Interviewer: The target is a DUF4143 domain-containing protein from Phascolarctobacterium: VYLLEPFMHPNLKYGVKAPKVYFTDTGLAAYLLRWSNAEILETGAMSSSFLETWTVMEIYKSFSNCGQIPPLGYYRDFNSREVELVLNVDGSIHPLAIRKSSSPVKETKKFDILRLVAEGERALKLGAGGVICFANDLLPIDARNWYIPAGLL

The starting minibinder is: MSSSEKVAIARRLLVEGLRTGANPFALQAILEYGDFDDDDDREEQARDVNEYLRLRRRLRRRRRRRR

All structures and binding changes here are computed predictions, not measurements.

With the starting binder as our reference, is Leu27→Met/Tyr52→Trp predicted to make it weaker?

Designer: Yes, far weaker. In the reference, binder Leu27 rests against target Ile59, and Tyr52 against target Leu152. Both replacements are hydrophobic, yet the candidate cannot be placed reliably on the target. Shape may matter here, but there are no new contacts to check.

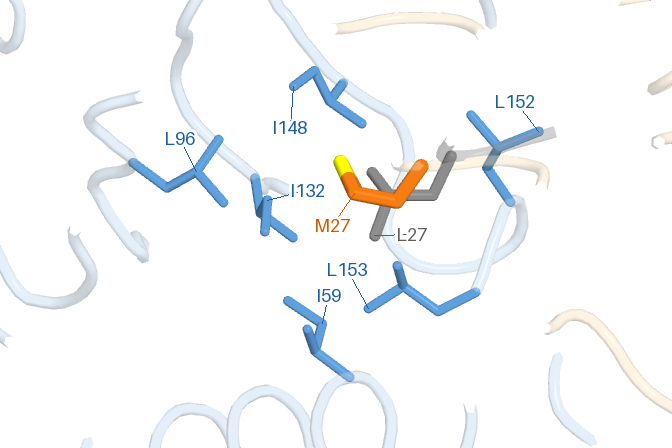
Leu27→Met near target Ile59 and Leu152, with the old side chain gray, the new one orange and target residues blue. The close-ups each come from a single predicted structure, whose polar contacts are dashed; some don't hold up in repeat predictions, and the text doesn't count them.

Interviewer: Is Gly34→Trp/Asn50→Tyr/Arg57→Thr expected to increase affinity?

Designer: No, a large decrease is expected. Binder Asn50 and Arg57 originally hydrogen-bond to the target backbone at Leu138 and Asn136, while Gly34 grazes target Ala128 and Trp146. Losing those bonds or crowding the loop could hurt, though no dependable pose emerges to show which.

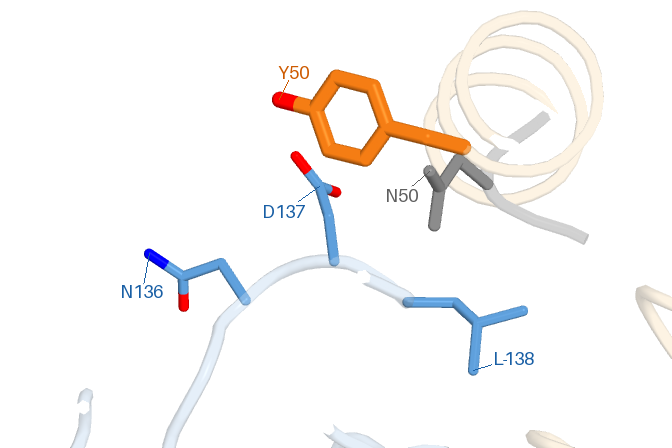
Asn50→Tyr, overlaid on the reference pose, beside target Asn136, Asp137 and Leu138.

Interviewer: Does Pro24→Glu/Gly34→Asn/Arg61→Ile make binding less effective?

Designer: Yes, it is predicted to be less effective. Glu24 keeps proline's contacts with target Ser62 and Cys66, Asn34 adds a hydrogen bond to target Trp146, and position 61 still makes no lasting contact. Binder Leu31 loses target Leu96, but the contacts don't clearly explain the decline.

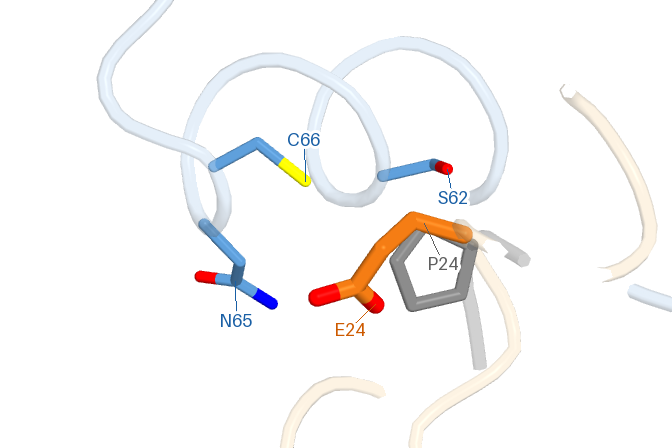
Pro24→Glu beside target Ser62, Asn65 and Cys66.

Interviewer: What is the expected effect of Asp37→Pro/Gln45→Phe?

Designer: It is expected to enhance binding, and this candidate becomes the reference. Gln45 has no stable partner, whereas Phe45 lies against target Leu138 and Trp146, plausibly covering more nonpolar surface. Pro37 only brushes target Ala143, but may reshape the loop, where binder Asp35 switches its salt bridge from target Lys125 to Arg144. Either mutation could contribute.

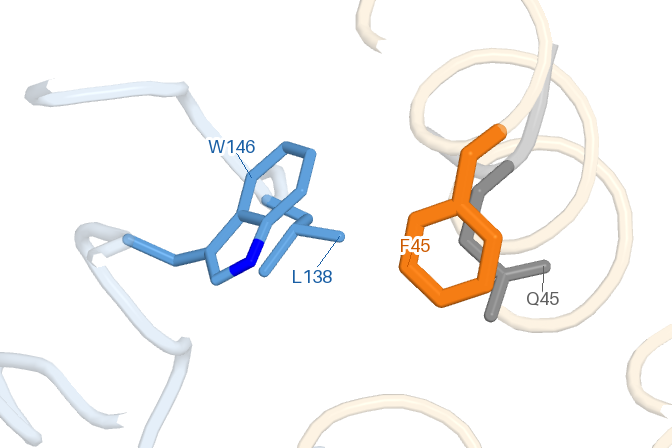
Gln45→Phe with target Leu138 and Trp146.

Interviewer: Would Ile30→Ser/Glu32→Ile give a weaker binder?

Designer: Yes, weaker in the prediction. Ile30 sits among target Leu138, Trp146, Ile148 and Leu152, while small, polar serine hardly reaches the target. Ile32 meets target Val89 more closely than glutamate does, but that probably cannot make up for vacating a hydrophobic patch.

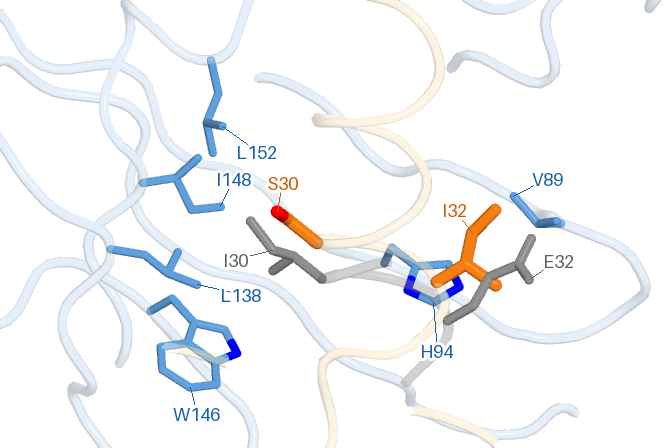
Ile30→Ser/Glu32→Ile with target Val89, Leu138, Trp146 and Ile148.

Interviewer: Should we expect higher affinity from Leu31→Phe/Phe45→Met?

Designer: No, much lower affinity is expected. Phe31 reaches target Leu87 but lacks Leu31's backbone hydrogen bond to target His94. Met45 keeps target Trp146 and gives up Leu138. Binder Ile30 also loses contacts, so the larger ring next to it may disturb the seating of helix 2.

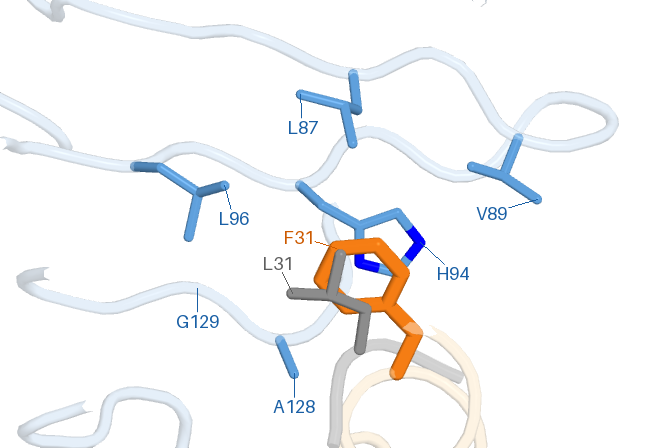
Leu31→Phe near target Leu87, His94 and Leu96.

Interviewer: Does Asn23→Ser/Gln28→Leu render the binder less effective?

Designer: No, it is modelled as more effective, and becomes the reference. Neither original residue engages the target consistently. Ser23 now skims target Ser62 and Cys66, while Leu28 settles against target Phe63 and Val89, and binder Leu31 regains target Leu96. Leucine suits those nonpolar neighbours, though its effect isn't isolated.

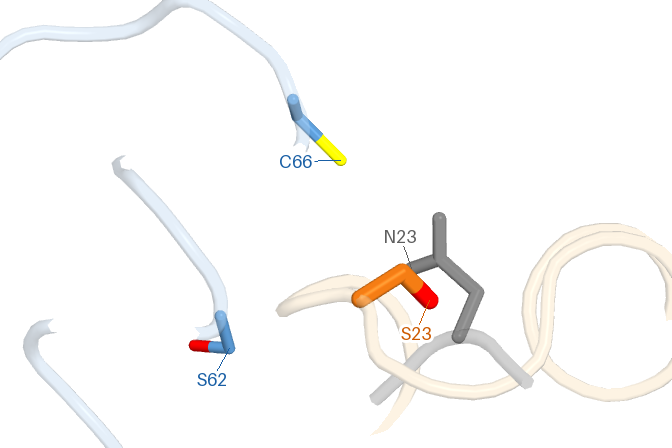
Asn23→Ser beside target Ser62 and Cys66.

Interviewer: In short, what should Leu31→Val/Asn50→Gly do to binding?

Designer: It is expected to diminish it greatly. No trustworthy pose remains, so I can only infer why. Valine may be too short to reach target His94 and Leu96 as Leu31 does, and glycine has no side chain to hydrogen-bond to target Leu138. Both also favor helices less than the residues they replace.

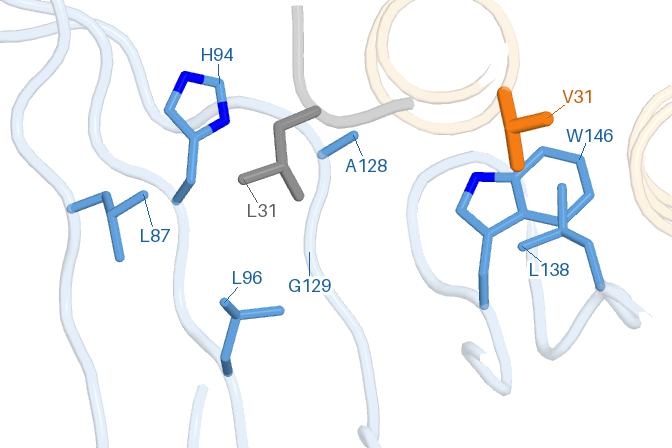
Leu31→Val, overlaid on the reference pose, near target His94, Leu96 and Ala128.

Interviewer: I wonder whether Gly34→Phe/Phe36→Asn weakens binding.

Designer: Yes, predicted binding is far weaker. In the reference, the binder loop makes backbone hydrogen bonds from Gly34 to target Trp146 and from Phe36 to target Ala143. Both disappear. Phe34 touches target Leu138 and Trp146, and Asn36 merely grazes target Lys125. Binder Ile30 loses target Trp146 and Ile148, suggesting competition for space.

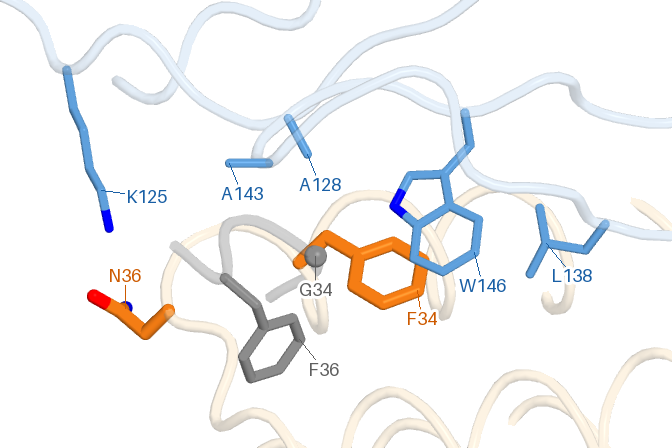
Gly34→Phe/Phe36→Asn with target Lys125, Leu138, Ala143 and Trp146.

Interviewer: Is Leu27→Asp/Val49→Leu expected to raise affinity?

Designer: No, a large drop is expected. Leu27 contacts target Ile59 and Leu152, but aspartate holds neither, and the binder shifts. Leu49 keeps valine's contact with target Leu138. The cost of putting a charge against a nonpolar surface is the likelier cause.

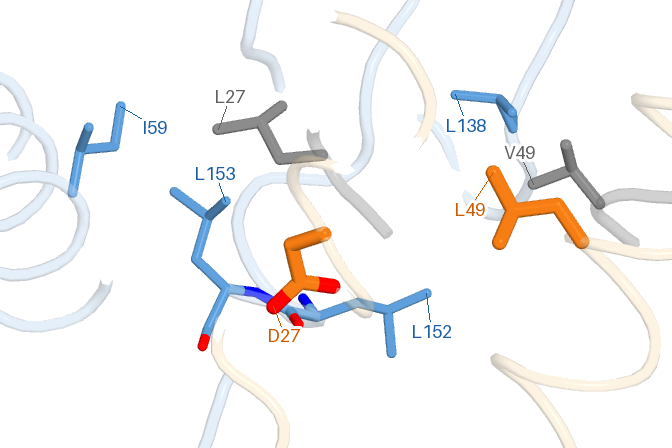
Leu27→Asp/Val49→Leu with target Ile59, Leu138 and Leu152.

Interviewer: Does Gly34→Leu/Arg42→Met leave the binder less effective?

Designer: Yes, far less effective, as modelled. Leu34 touches target Trp146 without glycine's backbone hydrogen bond. Arg42 lies along target Asp142, Ala143 and Trp146, whereas Met42 finds no lasting partner, and the pose moves. Extra hydrophobicity seems a poor substitute for the original fit.

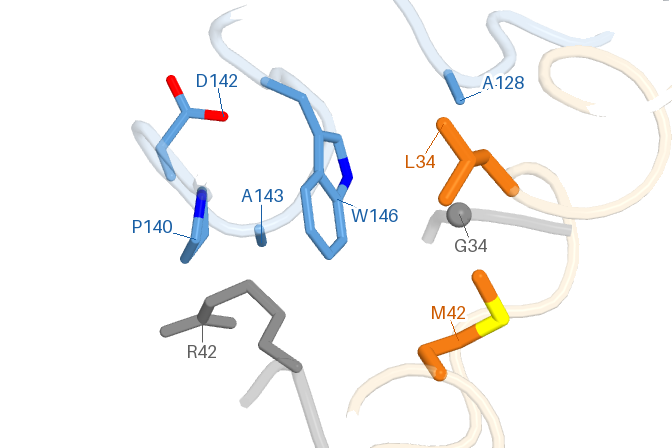
Gly34→Leu/Arg42→Met with target Asp142, Ala143 and Trp146.

Interviewer: What effect is expected from Ala26→Val/Arg42→Tyr/Asn50→His?

Designer: Binding is expected to fall sharply. Val26 loosens alanine's contact with target Leu152. Tyr42 trades target Asp142 and Ala143 for Pro140, and His50 hydrogen-bonds to target Asp137 instead of the Leu138 backbone. The binder shifts and its Leu31 loses the bond to target His94, so these bulkier residues may not fit the original arrangement.

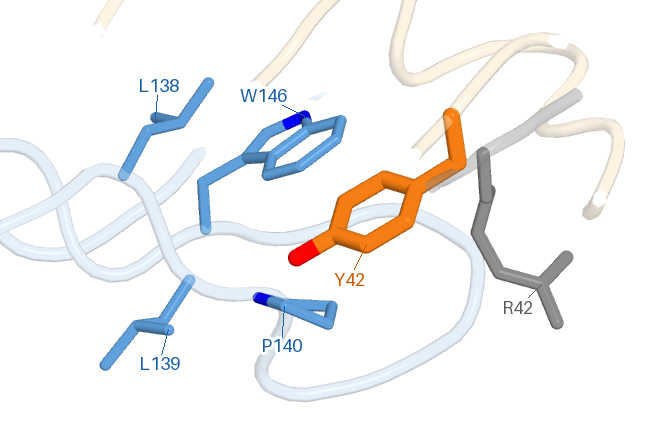
Arg42→Tyr near target Pro140 and Trp146, with the reference binder overlaid on the new pose.

Interviewer: Is the binder weaker with Leu28→His/Asp35→Met?

Designer: Yes, it is predicted to be weaker. His28 keeps target Phe63 and hydrogen-bonds to target Ser62, but loses Val89. Met35 lies along target Gly127, Ala128 and Arg144, yet cannot form aspartate's salt bridge. The new contacts apparently don't repay the lost nonpolar fit and charge pairing.

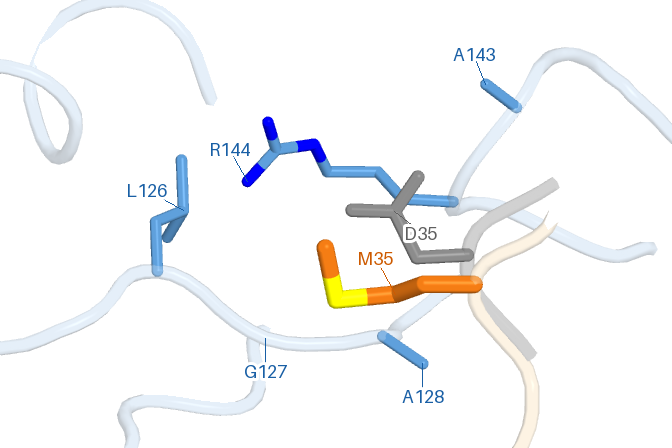
Asp35→Met with target Gly127, Ala128 and Arg144.

Interviewer: Is an affinity gain expected from Ile30→Phe/Ala46→Ser?

Designer: No, a decrease is expected. Phe30 keeps isoleucine's partners and adds target Ala128, Gly129 and Leu152, while Ser46 meets target Trp146 more closely than alanine. However, binder Leu28 loses target Phe63 and Val89. Added bulk at one spot may cost contacts elsewhere along the helix.

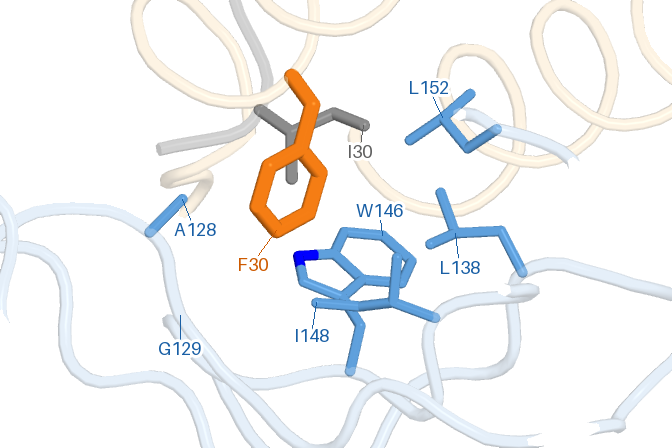
Ile30→Phe among target Leu138, Trp146, Ile148 and Leu152.

Interviewer: Does Pro24→Leu/Ile30→Phe/Asp35→Gln make binding less effective?

Designer: No, it is predicted to be about equally effective, so the reference stays. Leu24 keeps proline's partners, Phe30 again spreads wider than isoleucine, and Gln35 touches target Arg144 without the salt bridge. Gains and losses may cancel, and phenylalanine at 30 appears tolerable in this combination.

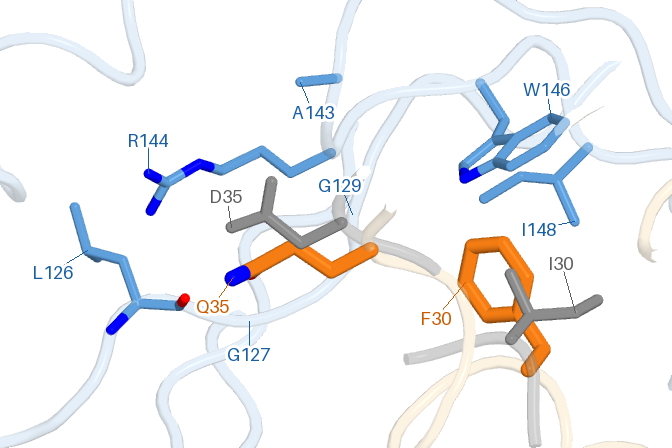
Ile30→Phe/Asp35→Gln with target Gly127, Arg144, Trp146 and Ile148.

Interviewer: Briefly, how should Ala22→Asn/Pro24→Ala/Phe36→Leu affect binding?

Designer: It is expected to enhance it, making this the reference. Ala22 only skims the target, whereas Asn22 hydrogen-bonds to the backbone of target Ser62. Ala24 keeps target Ser62 while giving up Phe63 and Cys66. Leu36 preserves the bond to target Ala143, which uses only backbone atoms. The added hydrogen bond may help, but the three mutations aren't separated.

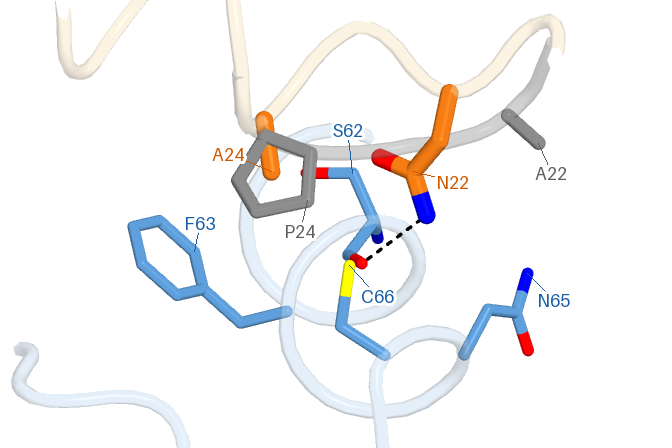
Ala22→Asn/Pro24→Ala with target Ser62, Phe63, Asn65 and Cys66.

Interviewer: Would Glu16→Ile/Phe25→Tyr/Glu32→Gln weaken the binder?

Designer: No, predicted binding is roughly equivalent, and the reference stands. Position 16 makes no regular contact either way, Tyr25 keeps target Cys66, and Gln32 keeps target Val89. Those contacts seem largely indifferent to an added hydroxyl or a removed charge.

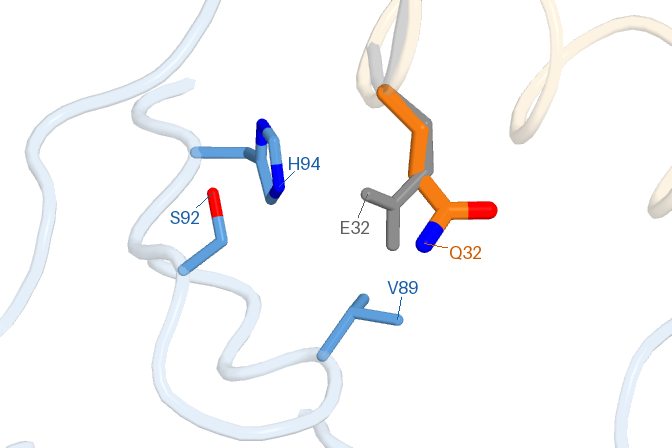
Glu32→Gln near target Val89, Ser92 and His94.

Interviewer: Which design is best overall?

Designer: The one carrying Ala22→Asn/Asn23→Ser/Pro24→Ala/Gln28→Leu/Phe36→Leu/Asp37→Pro/Gln45→Phe. It has a confidently modelled interface and is predicted to bind far better than the start. Its sequence is: MSSSEKVAIARRLLVEGLRTGNSAFALLAILEYGDLPDDDDREEFARDVNEYLRLRRRLRRRRRRRR

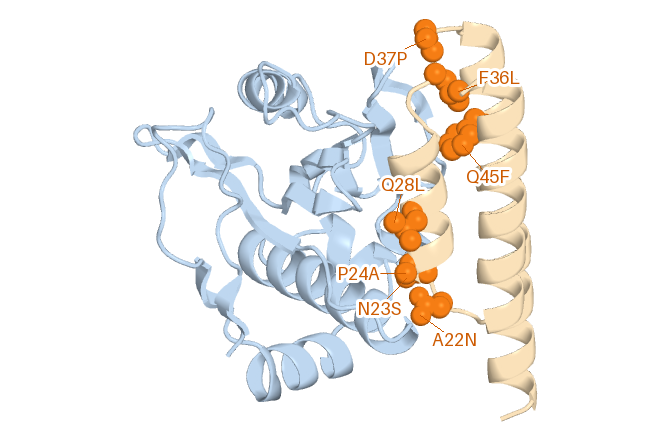
The final complex, with the target pale blue, the binder pale orange and side chains that differ from the start as orange spheres.

Interviewer: What does this target want from a binder?

Designer: The predictions favor well-fitted hydrophobic side chains on two binder helices. On helix 2, Leu27 meets target Ile59, Leu28 target Phe63 and Val89, Ile30 target Leu138, Trp146 and Ile148, and Leu31 target His94 and Leu96. On helix 3, Phe45 and Val49 cover target Leu138, and Leu53 meets target Leu152. Two of the gains include turning an idle glutamine into a nonpolar contact.

Around that core, they favor polar side chains that reach the target backbone: binder Asn22, Asn50, Arg56 and Arg57. They also favor keeping Gly34 in the loop, Asp35 paired with target Arg144, and Arg42 alongside target Asp142.

Because the mutations come in groups, the warnings are inferences. Avoid charge at binder position 27, a small polar residue at 30 and added bulk at 34, and be wary of replacing Leu31 or Asn50. Judge each new contact by what it displaces elsewhere in the interface.